The target is a Nif11 domain-containing protein from Pseudoalteromonas, and the sequence shown may be only one domain of it. The binder is an antibody Fv, a heavy-chain variable domain paired with a light-chain one. Structures and outcomes here are all computed; no binding has been measured in a laboratory. Residues are numbered sequentially along each chain as shown, not by an antibody numbering scheme.

Target sequence: MGLNSNGLKQFSENLKKLQNKQSVPLDDLMTDKFIADNTHHKTFEKLLNASGYSVETESDFEVIPDDKWDIHIANCTNFSSWQEMQQAAANEYVSKQLLG

Starting design: VH: QVQLVQSGAEVKKPGASVKVSCKASGYTGSGGEVSWVRQAPGQGIEWMGWINPYKGETNYAQKVQGRVTMTTDRSTSTAYMDLRSLRSDDTAVYYCARPYYYRGLYYSFDNGMSVWGQGTTVTVSS VL: DVVMTQSPLSLPVTLGQPASISCRSSQSLLDSFGFTNLNWFQQRPGQSPRRLIYKVSYRASGVPDRFSGSGSGTDFTLKISRVEAEDVGFYYCMQDLQDPYTFGGGTKVEIK

Here is the predicted structure of the unmutated complex.
């Protein structure tokens, strides 16, 4: 975050944009960097493929049993659950939106 | 659709304990913090605390600290609130509330007390 | 603790007319991520609370668009653009910025 007038203006604009969002696409949260930093995999696609579930649609992802998905996340990431992982990714996303 | 189903009404004497259950009906998965609140007859809503179902971390309101224990059983998607050393001013309707969790291609910032149980009336009388 | 103060305590309304409820927090509810952690709940007679609004102005799923929230800093407002009979009940603001989560004292909405 910059302290000059341009940096303050950009931060304020970024804050307004963030406050207008109700949701973020999962692809925008689960960046290659976030995945590589926090999991055994380099991309979210590889993490998903390692689960053994075939996911081509949102419905395919939604029908995965939550307990099995959470076990998969706990086994291959630094997180104990999908919700914890998503919250960490969302925190990083928000920080980037405010600073970038 | 996700619903939270709580255990039935309880009548207790002072000094007893009560354990209220809160089971997710339907498949919600992990969700975030499970909060417990209560509402005495004719009164507003008082927060009692929350539990993180994955780490087992809790934070209790000071008024009930030392008398309350919150636990979860992830295999049954059930949260529990155990209130001990009951007093007449513990008479209230007790509610659980948690975020709605669905697994999809979007993350929603709607992650607070979005799904509520039906309430459990606990009456403490001598 | 963050004190949440609602006004009015009782709000008689006429069907089809607008209604407005005020809530004031004793401190800012802005978190480090830029969200203001202010919620509005409705409790119809004999029912559990239902969330109407989160993060000041976002309607929860299934909430009619006649409900809207606004505000900034420490002053917040819930508006009902056209009151319907099913809107009778109690309304609560609540902050979830910090523990303990605290509720306003409530506003009773009733048809006059």
């Amino acid at each position: 975050m910059g302290l000059n007038s341009n940096g303050l203006k950009q931060f304020s604009e970024n804050l307004k944009k963030l406050q207008n969002k109700q949701s973020v696409p999962l692809d925008d949260l689960m960046t290659d960097k976030f995945i590589a930093d926090n999991t055994h995999h380099k991309t979210f696609e590889k993490l998903l493929n390692a689960s053994g579930y075939s996911v081509e649609t949102e419905s395919d992802f939604e029908v995965i049993p939550d307990d099995k998905w959470d076990i998969h996340i706990a086994n291959c990431t630094n997180f104990s659950s999908w919700q914890e992982m998503q919250q960490a990714a969302a925190n990083e996303y928000v920080s980037k939106q405010l600073l970038g | 659709q996700v619903q939270l189903v709580q255990s039935g009404a309880e009548v207790k004497k002072p000094g007893a304990s009560v354990k209220v259950s809160c089971k997710a009906s339907g498949y919600t998965g992990s969700g975030g913090e499970v909060s417990w609140v209560r509402q005495a007859p004719g009164q507003g809503i008082e927060w009692m605390g929350w539990i993180n179902p994955y780490k087992g971390e809790t934070n209790y309101a000071q008024k009930v600290q030392g008398r309350v224990t919150m636990t979860t059983d992830r295999s049954t998607s059930t949260a529990y609130m155990d209130l001990r050393s009951l007093r007449s001013d513990d008479t209230a309707v007790y509610y659980c509330a948690r975020p709605y969790y669905y697994r999809g291609l979007y993350y929603s910032f709607d992650n607070g007390m979005s799904v509520w149980g039906q309430g459990t009336t606990v009456t403490v009388s001598s | 603790d963050v004190v949440m103060t609602q006004s009015p305590l009782s709000l008689p309304v006429t069907l089809g007319q607008p209604a407005s409820i005020s809530c004031r927090s004793s401190q800012s509810l802005l978190d480090s991520f830029g969200f203001t952690n202010l919620n509005w709940f409705q409790q119809r007679p004999g029912q559990s609370p239902r969330r109407l609004i989160y993060k000041v102005s976002y309607r929860a799923s299934g909430v009619p668009d006649r409900f809207s929230g606004s505000g900034s800093g420490t002053d917040f407002t819930l508006k009902i653009s056209r009151v319907e009979a099913e809107d009778v009940g109690f309304y609560y603001c609540m902050q979830d910025l910090q523990d303990p989560y605290t509720f306003g004292g409530g506003t009773k909405v009733e048809i006059k």

In the starting model, the heavy-chain CDR-H3 supplies most of the contacts. Heavy-chain Arg103 forms a salt bridge with target Asp66, hydrogen-bonds through its side chain to the backbone of Phe61 and Ile64, and lies against Phe61, Ile64, Trp69 and Trp82. Heavy-chain Leu105, Tyr107 and Phe109 pair backbone to backbone with target Leu26, Val24 and Gln22. The Phe109 ring also rests on Leu18, Lys21, Val24 and Val94, while Tyr106 covers Ser23 and Pro25. At the edges, heavy-chain Lys55 in CDR-H2 forms a salt bridge with Glu84, and the light chain adds Phe33, Phe35 and Tyr58. This design is the first parent sequence, the one against which substitutions are compared until something better replaces it.

## Round 1: heavy-chain residues 54 and 109

Two heavy-chain substitutions are made together: Tyr54 to Arg in CDR-H2 and Phe109 to Tyr in CDR-H3. The pair is a poorer predicted binder, so the parent sequence stands. In the parent, Tyr54 rests on target Ser81, and Phe109 nestles among Leu18, Lys21, Gln22, Val24 and Val94. The model of the new pair is too uncertain to give replacement contacts. A plausible reason is that the added hydroxyl of Tyr109 suits these partly greasy surroundings less well than plain Phe, but the two changes are not separated.

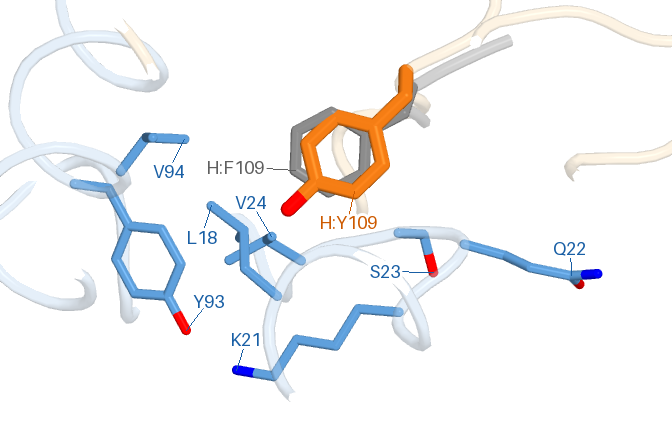
Heavy-chain Phe109 to Tyr, with the old side chain in gray, the new one in orange and target residues including Leu18, Lys21, Val24 and Val94 in blue. Here and below, any dashes link polar atoms that lie close in one sampled model; the text follows the consensus of the predictions, so the two can differ.

## Round 2: heavy-chain residue 30

Heavy-chain Ser30 to Thr, in CDR-H1, makes essentially no predicted difference, and the parent sequence keeps Ser30. Serine only grazes target Asp70 and Ser81. Threonine shifts the contact to Asp66, against which it now rests. The likely reason for the flat result is size: one extra methyl group is a small addition to a contact that was already slight.

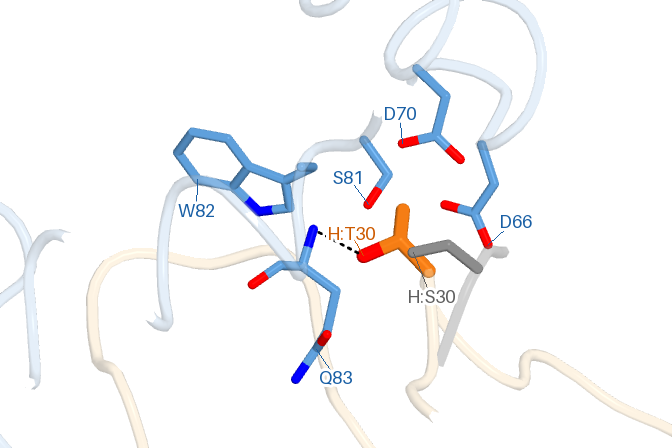
Heavy-chain Ser30 to Thr, drawn with target Asp66, Asp70, Ser81, Trp82 and Gln83.

## Round 3: heavy-chain residues 31 and 106

Heavy-chain Gly31 to Leu in CDR-H1 and Tyr106 to Leu in CDR-H3 are introduced together. The double variant comes out behind in the prediction and is set aside. Gly31 has only a faint contact with target Gln83, whereas Tyr106 lies over Ser23 and Pro25. Neither leucine is placed reliably enough to read its contacts. Losing the flat aromatic ring beside the proline may contribute, though Leu31 could equally be at fault.

## Round 4: heavy-chain residues 102, 108 and 111

Three CDR-H3 substitutions arrive at once: heavy-chain Tyr102 to Phe, Ser108 to Ala and Asn111 to Ile. Together they bring a predicted loss, and the parent sequence is unchanged. All three original residues touch the target only lightly: Tyr102 near Glu58 and Glu62, Ser108 near Gln22 and Ser23, Asn111 near Gln87. The new model is not dependable here. Every change removes a polar group beside polar target residues, which may be the common cause, but no single one can be blamed.

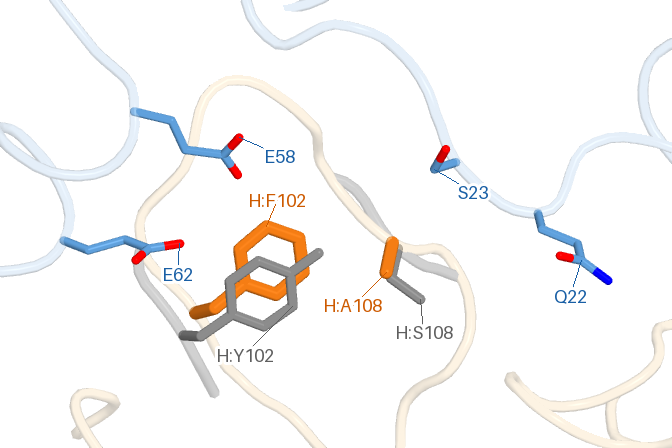
Heavy-chain Tyr102 to Phe and Ser108 to Ala, drawn with target Gln22, Ser23, Glu58 and Glu62.

## Round 5: light-chain residue 58

Light-chain Tyr58 to Ala, in CDR-L2, leaves the predicted binding about where it was; Tyr58 stays in the parent sequence. That is notable, because much contact disappears. The tyrosine side chain hydrogen-bonds to the backbone of target Gln19 and Lys21 and covers Gln19, Lys21 and Gln22, while alanine only brushes Gln22. Elsewhere, heavy-chain Ser30 gains a contact with Gln83 and heavy-chain Tyr101 loses one with Trp82. The contacts alone do not explain why so large a trim costs so little.

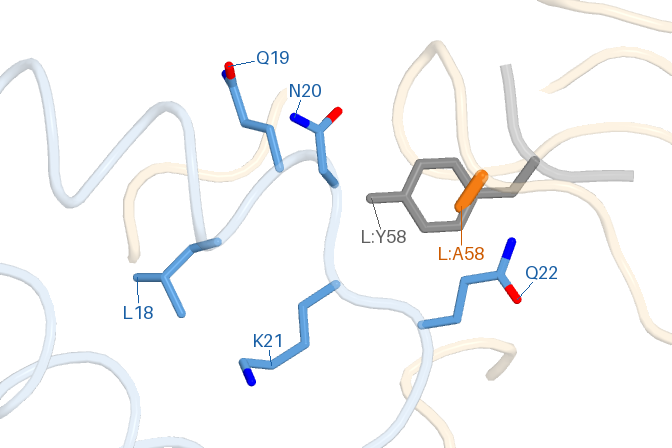
Light-chain Tyr58 to Ala, drawn with target Leu18, Gln19, Asn20, Lys21 and Gln22.

## Round 6: heavy-chain residues 29 and 102

Heavy-chain Gly29 to Asn in CDR-H1 is paired with Tyr102 to Arg in CDR-H3. The result is a better predicted binder, so Asn29 and Arg102 both enter the parent sequence. Gly29 loses its backbone hydrogen bond to target Asp66, and Asn29 merely skims Asp66 and Asp70. Arg102 shows no lasting contact in this model, although the tyrosine it replaces sat near Glu58 and Glu62. Placing a positive charge near those acids is a reasonable explanation, but this round alone cannot divide the credit.

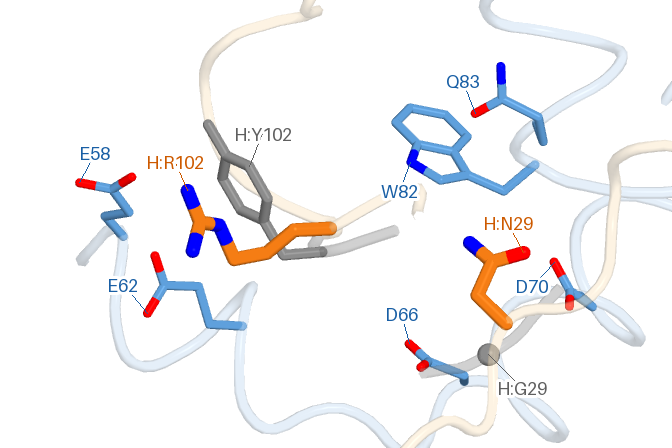
Heavy-chain Gly29 to Asn and Tyr102 to Arg, drawn with target Glu58, Glu62, Asp66, Asp70, Trp82 and Gln83.

## Round 7: heavy-chain residue 29

Heavy-chain Asn29 to Gly undoes half of the previous round while leaving Arg102 in place. The prediction barely moves, and the parent sequence retains Asn29. Asparagine grazes target Asp66 and Asp70; glycine grazes only Asp70. Since the design does equally well with either residue, the earlier gain most likely belongs to Arg102.

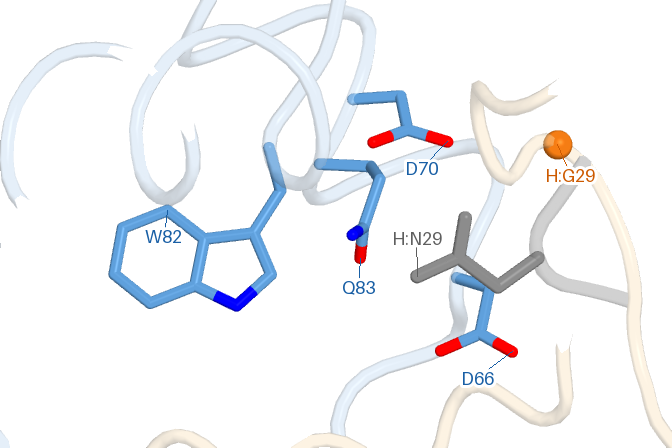
Heavy-chain Asn29 to Gly, drawn with target Asp66, Asp70, Trp82 and Gln83.

## Round 8: heavy-chain residue 103

Heavy-chain Arg103 to Asp, in CDR-H3, gives a predicted loss, and Arg103 remains. The arginine holds its salt bridge with target Asp66, hydrogen-bonds to the backbone of Phe61, Glu62 and Ile64, and lies against a surface that includes Trp69 and Trp82. Aspartate keeps only glancing contact with Glu58 and Glu62. Small compensations appear, with Leu105 reaching Phe61, Tyr106 reaching Val24 and the backbone of light-chain Arg59 bonding to Gln22. The simplest inference is charge: a negative side chain now faces an acidic patch.

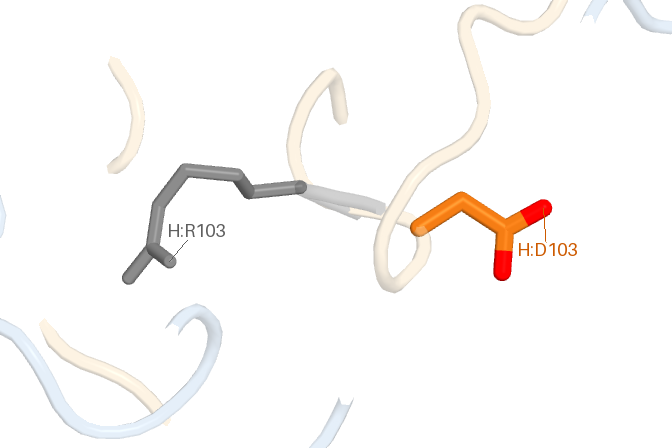
Heavy-chain Arg103 to Asp, with the old binder laid onto the new pose and no target residue close enough to be drawn.

## Round 9: heavy-chain residue 28, light-chain residues 33 and 54

Heavy-chain Thr28 to Pro in CDR-H1 is combined with light-chain Phe33 to Ile in CDR-L1 and light-chain Tyr54 to Arg in the framework. The trio suffers a large predicted loss, and none of it is kept. Beforehand, Thr28 lightly meets target Asp66, Phe33 sits on Asn91 and Val94, and Tyr54 skirts Gln22. No trustworthy contacts can be read for the replacements. Proline's restriction of the CDR-H1 backbone is one possible cause, but the three effects remain tangled.

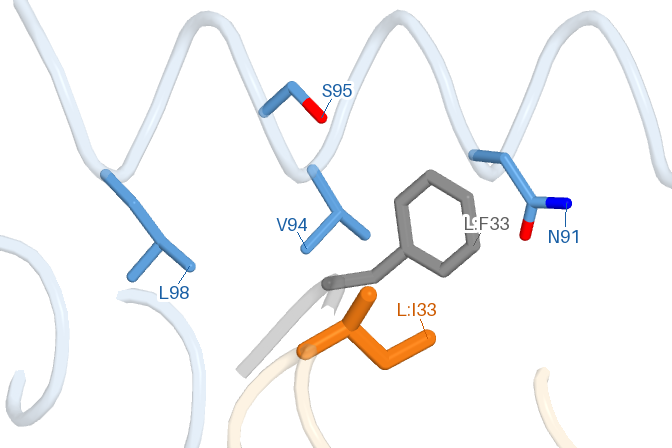
Light-chain Phe33 to Ile, drawn with target Asn91, Val94, Ser95 and Leu98.

## Round 10: heavy-chain residue 106, light-chain residue 59

Heavy-chain Tyr106 to Phe in CDR-H3 and light-chain Arg59 to His in CDR-L2 are tested together. They come out level with the parent sequence in the prediction, which keeps Tyr106 and Arg59. Phe106 covers target Ser23 and Pro25 just as tyrosine does, and residue 59 lightly meets Gln22 in either form. Heavy-chain Arg102 also picks up a salt bridge with Glu62. The aromatic ring at 106 probably matters more than its hydroxyl.

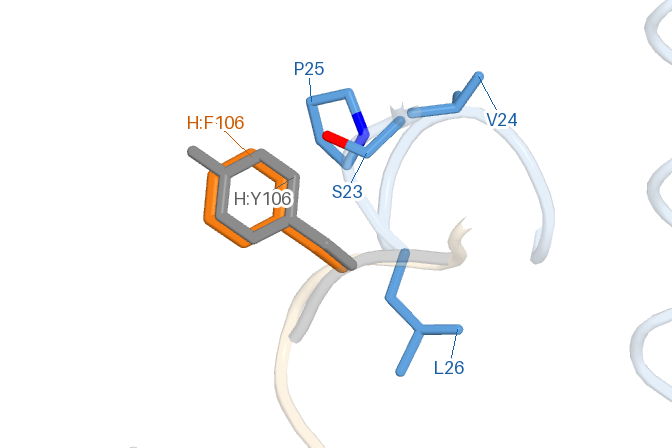
Heavy-chain Tyr106 to Phe, drawn with target Ser23, Val24, Pro25 and Leu26.

## Round 11: heavy-chain residue 32, light-chain residues 33 and 58

This round joins heavy-chain Gly32 to Tyr in CDR-H1, light-chain Phe33 to Arg in CDR-L1 and light-chain Tyr58 to Phe in CDR-L2. The combination comes out ahead in the prediction, and all three enter the parent sequence. Tyr32 lies on target Gln83, which glycine only grazed. Arg33 exchanges packing on Asn91 and Val94 for a hydrogen bond to Asn91. Phe58 gives up tyrosine's bonds to the target backbone and rests on Asn20 and Gln22. Nearby, heavy-chain Tyr101 bonds to Trp82, Arg102 pairs with Glu62, and light-chain Tyr54 bonds to Gln22. More polar partnering may help, but the credit is shared.

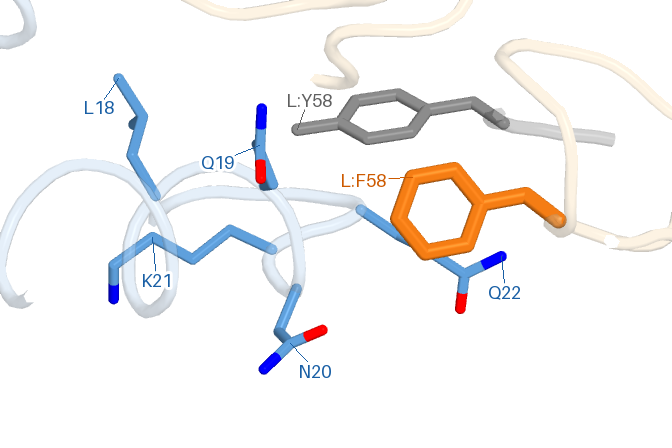
Light-chain Tyr58 to Phe, drawn with target Leu18, Gln19, Asn20, Lys21 and Gln22.

## Round 12: heavy-chain residue 104, light-chain residue 35

Heavy-chain Gly104 to Glu in CDR-H3 accompanies light-chain Phe35 to Leu in CDR-L1. A large predicted loss follows, and both are dropped. Gly104 lightly touches target Leu26, Glu58 and Phe61; Glu104 no longer meets Glu58. Phe35 skims Leu18, Gln19 and Lys21, whereas Leu35 moves onto Val94. Heavy-chain Tyr101 loses its bond to Trp82, and Leu105 loses its backbone bond to Glu58. Glutamate's charge near Glu58 is a possible irritant, yet Leu35 might account for the damage just as well.

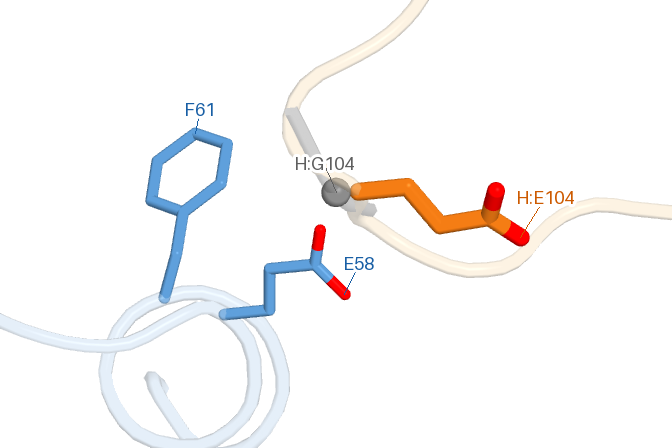
Heavy-chain Gly104 to Glu, drawn with target Glu58 and Phe61.

## Round 13: light-chain residue 97

Light-chain Leu97 to Val, in CDR-L3, is a better predicted binder and joins the parent sequence. Neither side chain has a lasting contact with the target. What changes lies in CDR-L1: light-chain Arg33 gains a hydrogen bond to target Gln87, and Phe35 settles on Gln19. The smaller valine may let the neighboring loop sit differently, but the contacts do not establish this.

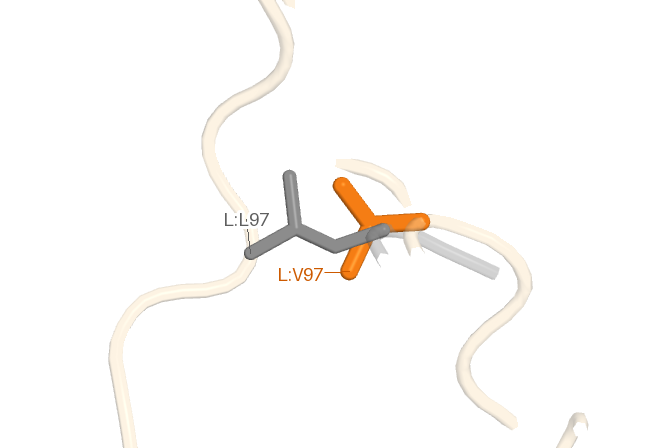
Light-chain Leu97 to Val, with no target residue close enough to be drawn.

## Round 14: heavy-chain residue 102, light-chain residue 58

Heavy-chain Arg102 to Asn and light-chain Phe58 to Tyr are made together. The predicted loss is large, and the parent sequence holds. Arg102 forms a salt bridge with target Glu62; Asn102 has no stable contact. Tyr58, by contrast, regains side-chain bonds to the backbone of Leu18, Gln19 and Asn20. Also gone are heavy-chain Tyr101's bond to Trp82 and light-chain Arg33's bond to Gln87. Loss of the positive charge opposite Glu62 is the likelier culprit, though Tyr58 is not cleared.

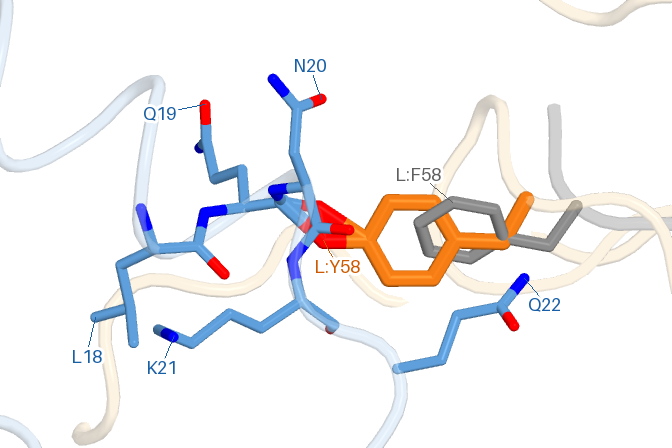
Light-chain Phe58 to Tyr, drawn with target Leu18, Gln19, Asn20, Lys21 and Gln22.

## Round 15: heavy-chain residue 29

Heavy-chain Asn29 to Gly is tried again, now on the newer parent sequence. Once more the predicted binding hardly changes, and Asn29 stays. Glycine recovers a backbone hydrogen bond to target Asp66, where asparagine only brushes that residue. This bond at the edge of the interface seems to carry little weight.

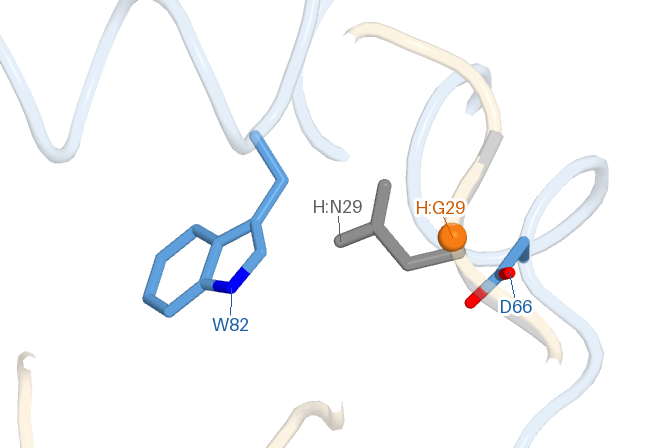
Heavy-chain Asn29 to Gly, drawn with target Asp66 and Trp82.

## Round 16: light-chain residue 35

Light-chain Phe35 to Leu, in CDR-L1, is now made alone. It causes a large predicted loss, so Phe35 is retained. The phenylalanine rests on target Gln19; leucine turns to Val94 instead. Along with that shift, light-chain Arg33 loses its bond to Gln87 and Gly34 loses its backbone bond to Gln19, while new packing on Leu18, Asn91 and Gln19 does not make up for it. Leucine, smaller and not aromatic, apparently cannot hold the loop in the same arrangement.

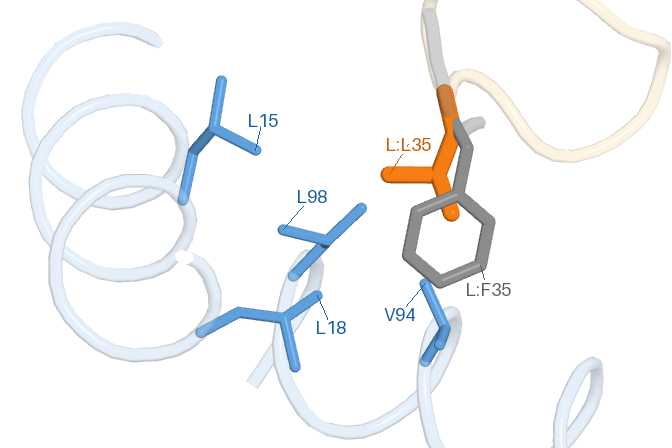
Light-chain Phe35 to Leu, with the old binder laid onto the new pose and target Leu15, Leu18, Val94 and Leu98 drawn.

## Round 17: heavy-chain residue 29, light-chain residue 33

Heavy-chain Asn29 to Gly is combined with light-chain Arg33 to Lys. The pair is a poorer predicted binder, and neither change is adopted. Gly29 again makes its backbone bond to target Asp66. Lys33 keeps the hydrogen bond to Asn91 and the packing on Val94, but loses arginine's bonds to the side chain and backbone of Gln87. Because Gly29 alone was neutral on this same parent sequence, the loss points to Lys33: positive charge alone does not replace arginine's broader hydrogen bonding.

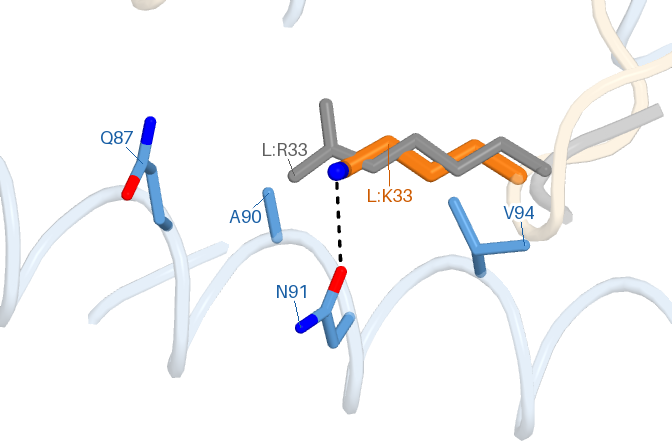
Light-chain Arg33 to Lys, drawn with target Gln87, Ala90, Asn91 and Val94.

## Round 18: heavy-chain residues 101 and 105, light-chain residue 33

Heavy-chain Tyr101 to Phe and Leu105 to Lys, both in CDR-H3, are joined by light-chain Arg33 to Leu. The triple variant falls behind in the prediction, leaving the parent sequence as it was. Phe101 loses tyrosine's hydrogen bonds to target Trp82 and Gln86. Leu33 packs on Asn91 and Val94 but makes none of arginine's hydrogen bonds. Lys105 keeps the contacts of Leu105, including the backbone bonds to Leu26 and Glu58. Lost polar contacts at 101 and 33 offer the most direct explanation, without showing which matters more.

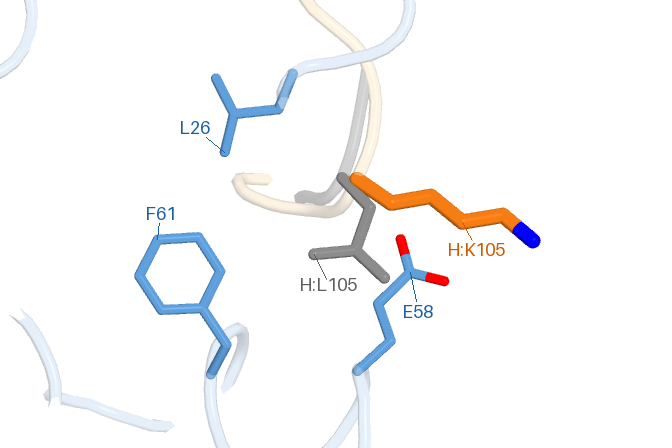
Heavy-chain Leu105 to Lys, drawn with target Leu26, Glu58 and Phe61.

## The final design and its lessons

The best design is the parent sequence as it stood after Round 13. It differs from the start by heavy-chain Gly29 to Asn, Gly32 to Tyr and Tyr102 to Arg, and by light-chain Phe33 to Arg, Tyr58 to Phe and Leu97 to Val. Its predicted gain over the starting design is large, and its modelled interface is confident.

Final design: VH: QVQLVQSGAEVKKPGASVKVSCKASGYTNSGYEVSWVRQAPGQGIEWMGWINPYKGETNYAQKVQGRVTMTTDRSTSTAYMDLRSLRSDDTAVYYCARPYYRRGLYYSFDNGMSVWGQGTTVTVSS VL: DVVMTQSPLSLPVTLGQPASISCRSSQSLLDSRGFTNLNWFQQRPGQSPRRLIYKVSFRASGVPDRFSGSGSGTDFTLKISRVEAEDVGFYYCMQDVQDPYTFGGGTKVEIK

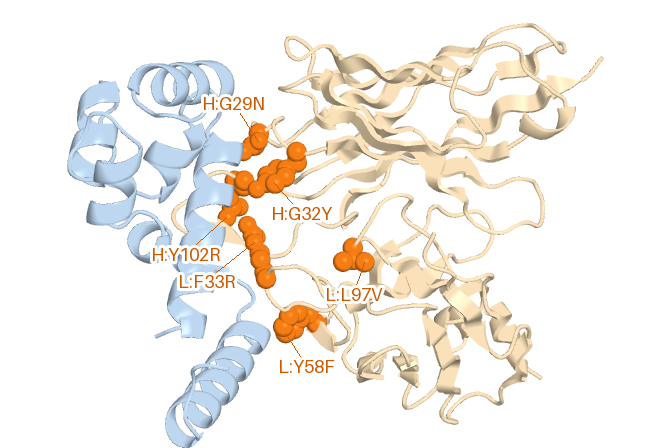
The whole final complex, with the target in pale blue, the binder in pale orange and the side chains that differ from the start as orange spheres.

The predictions favor a binder that meets this target's acidic surface with arginine. Heavy-chain Arg103 serves Asp66, and replacing it with aspartate alone is costly. Arg102 faces Glu62; its arrival accounts best for one gain, and its removal accompanies a large loss, though another substitution was present then.

On the light chain, position 33 favors arginine, which reaches Gln87 and Asn91; lysine falls short, and leucine and isoleucine appear only in losing combinations. Position 35 wants phenylalanine, since leucine alone is heavily penalized. Valine at 97 is favored over leucine for reasons the contacts leave open.

Along the Gln22 to Leu26 stretch, CDR-H3 works through backbone pairing and aromatic cover. Tyrosine or phenylalanine seems to serve at heavy-chain 106, while leucine there is doubtful. Phenylalanine is the safer choice at 109, and tyrosine at 101 keeps its hydrogen bonds, but evidence against their alternatives comes from mixed rounds. Tyr107 contributes many contacts and was never varied.

Other positions are more forgiving. Heavy-chain 29 accepts glycine or asparagine, and 30 accepts serine or threonine. Light-chain 58 tolerated alanine in the starting design, so its many contacts should not be mistaken for importance. Tyr32 adds a contact with Gln83, but its own value was never isolated. The clearest things to avoid are negative charge at heavy-chain 103 and loss of the aromatic ring at light-chain 35.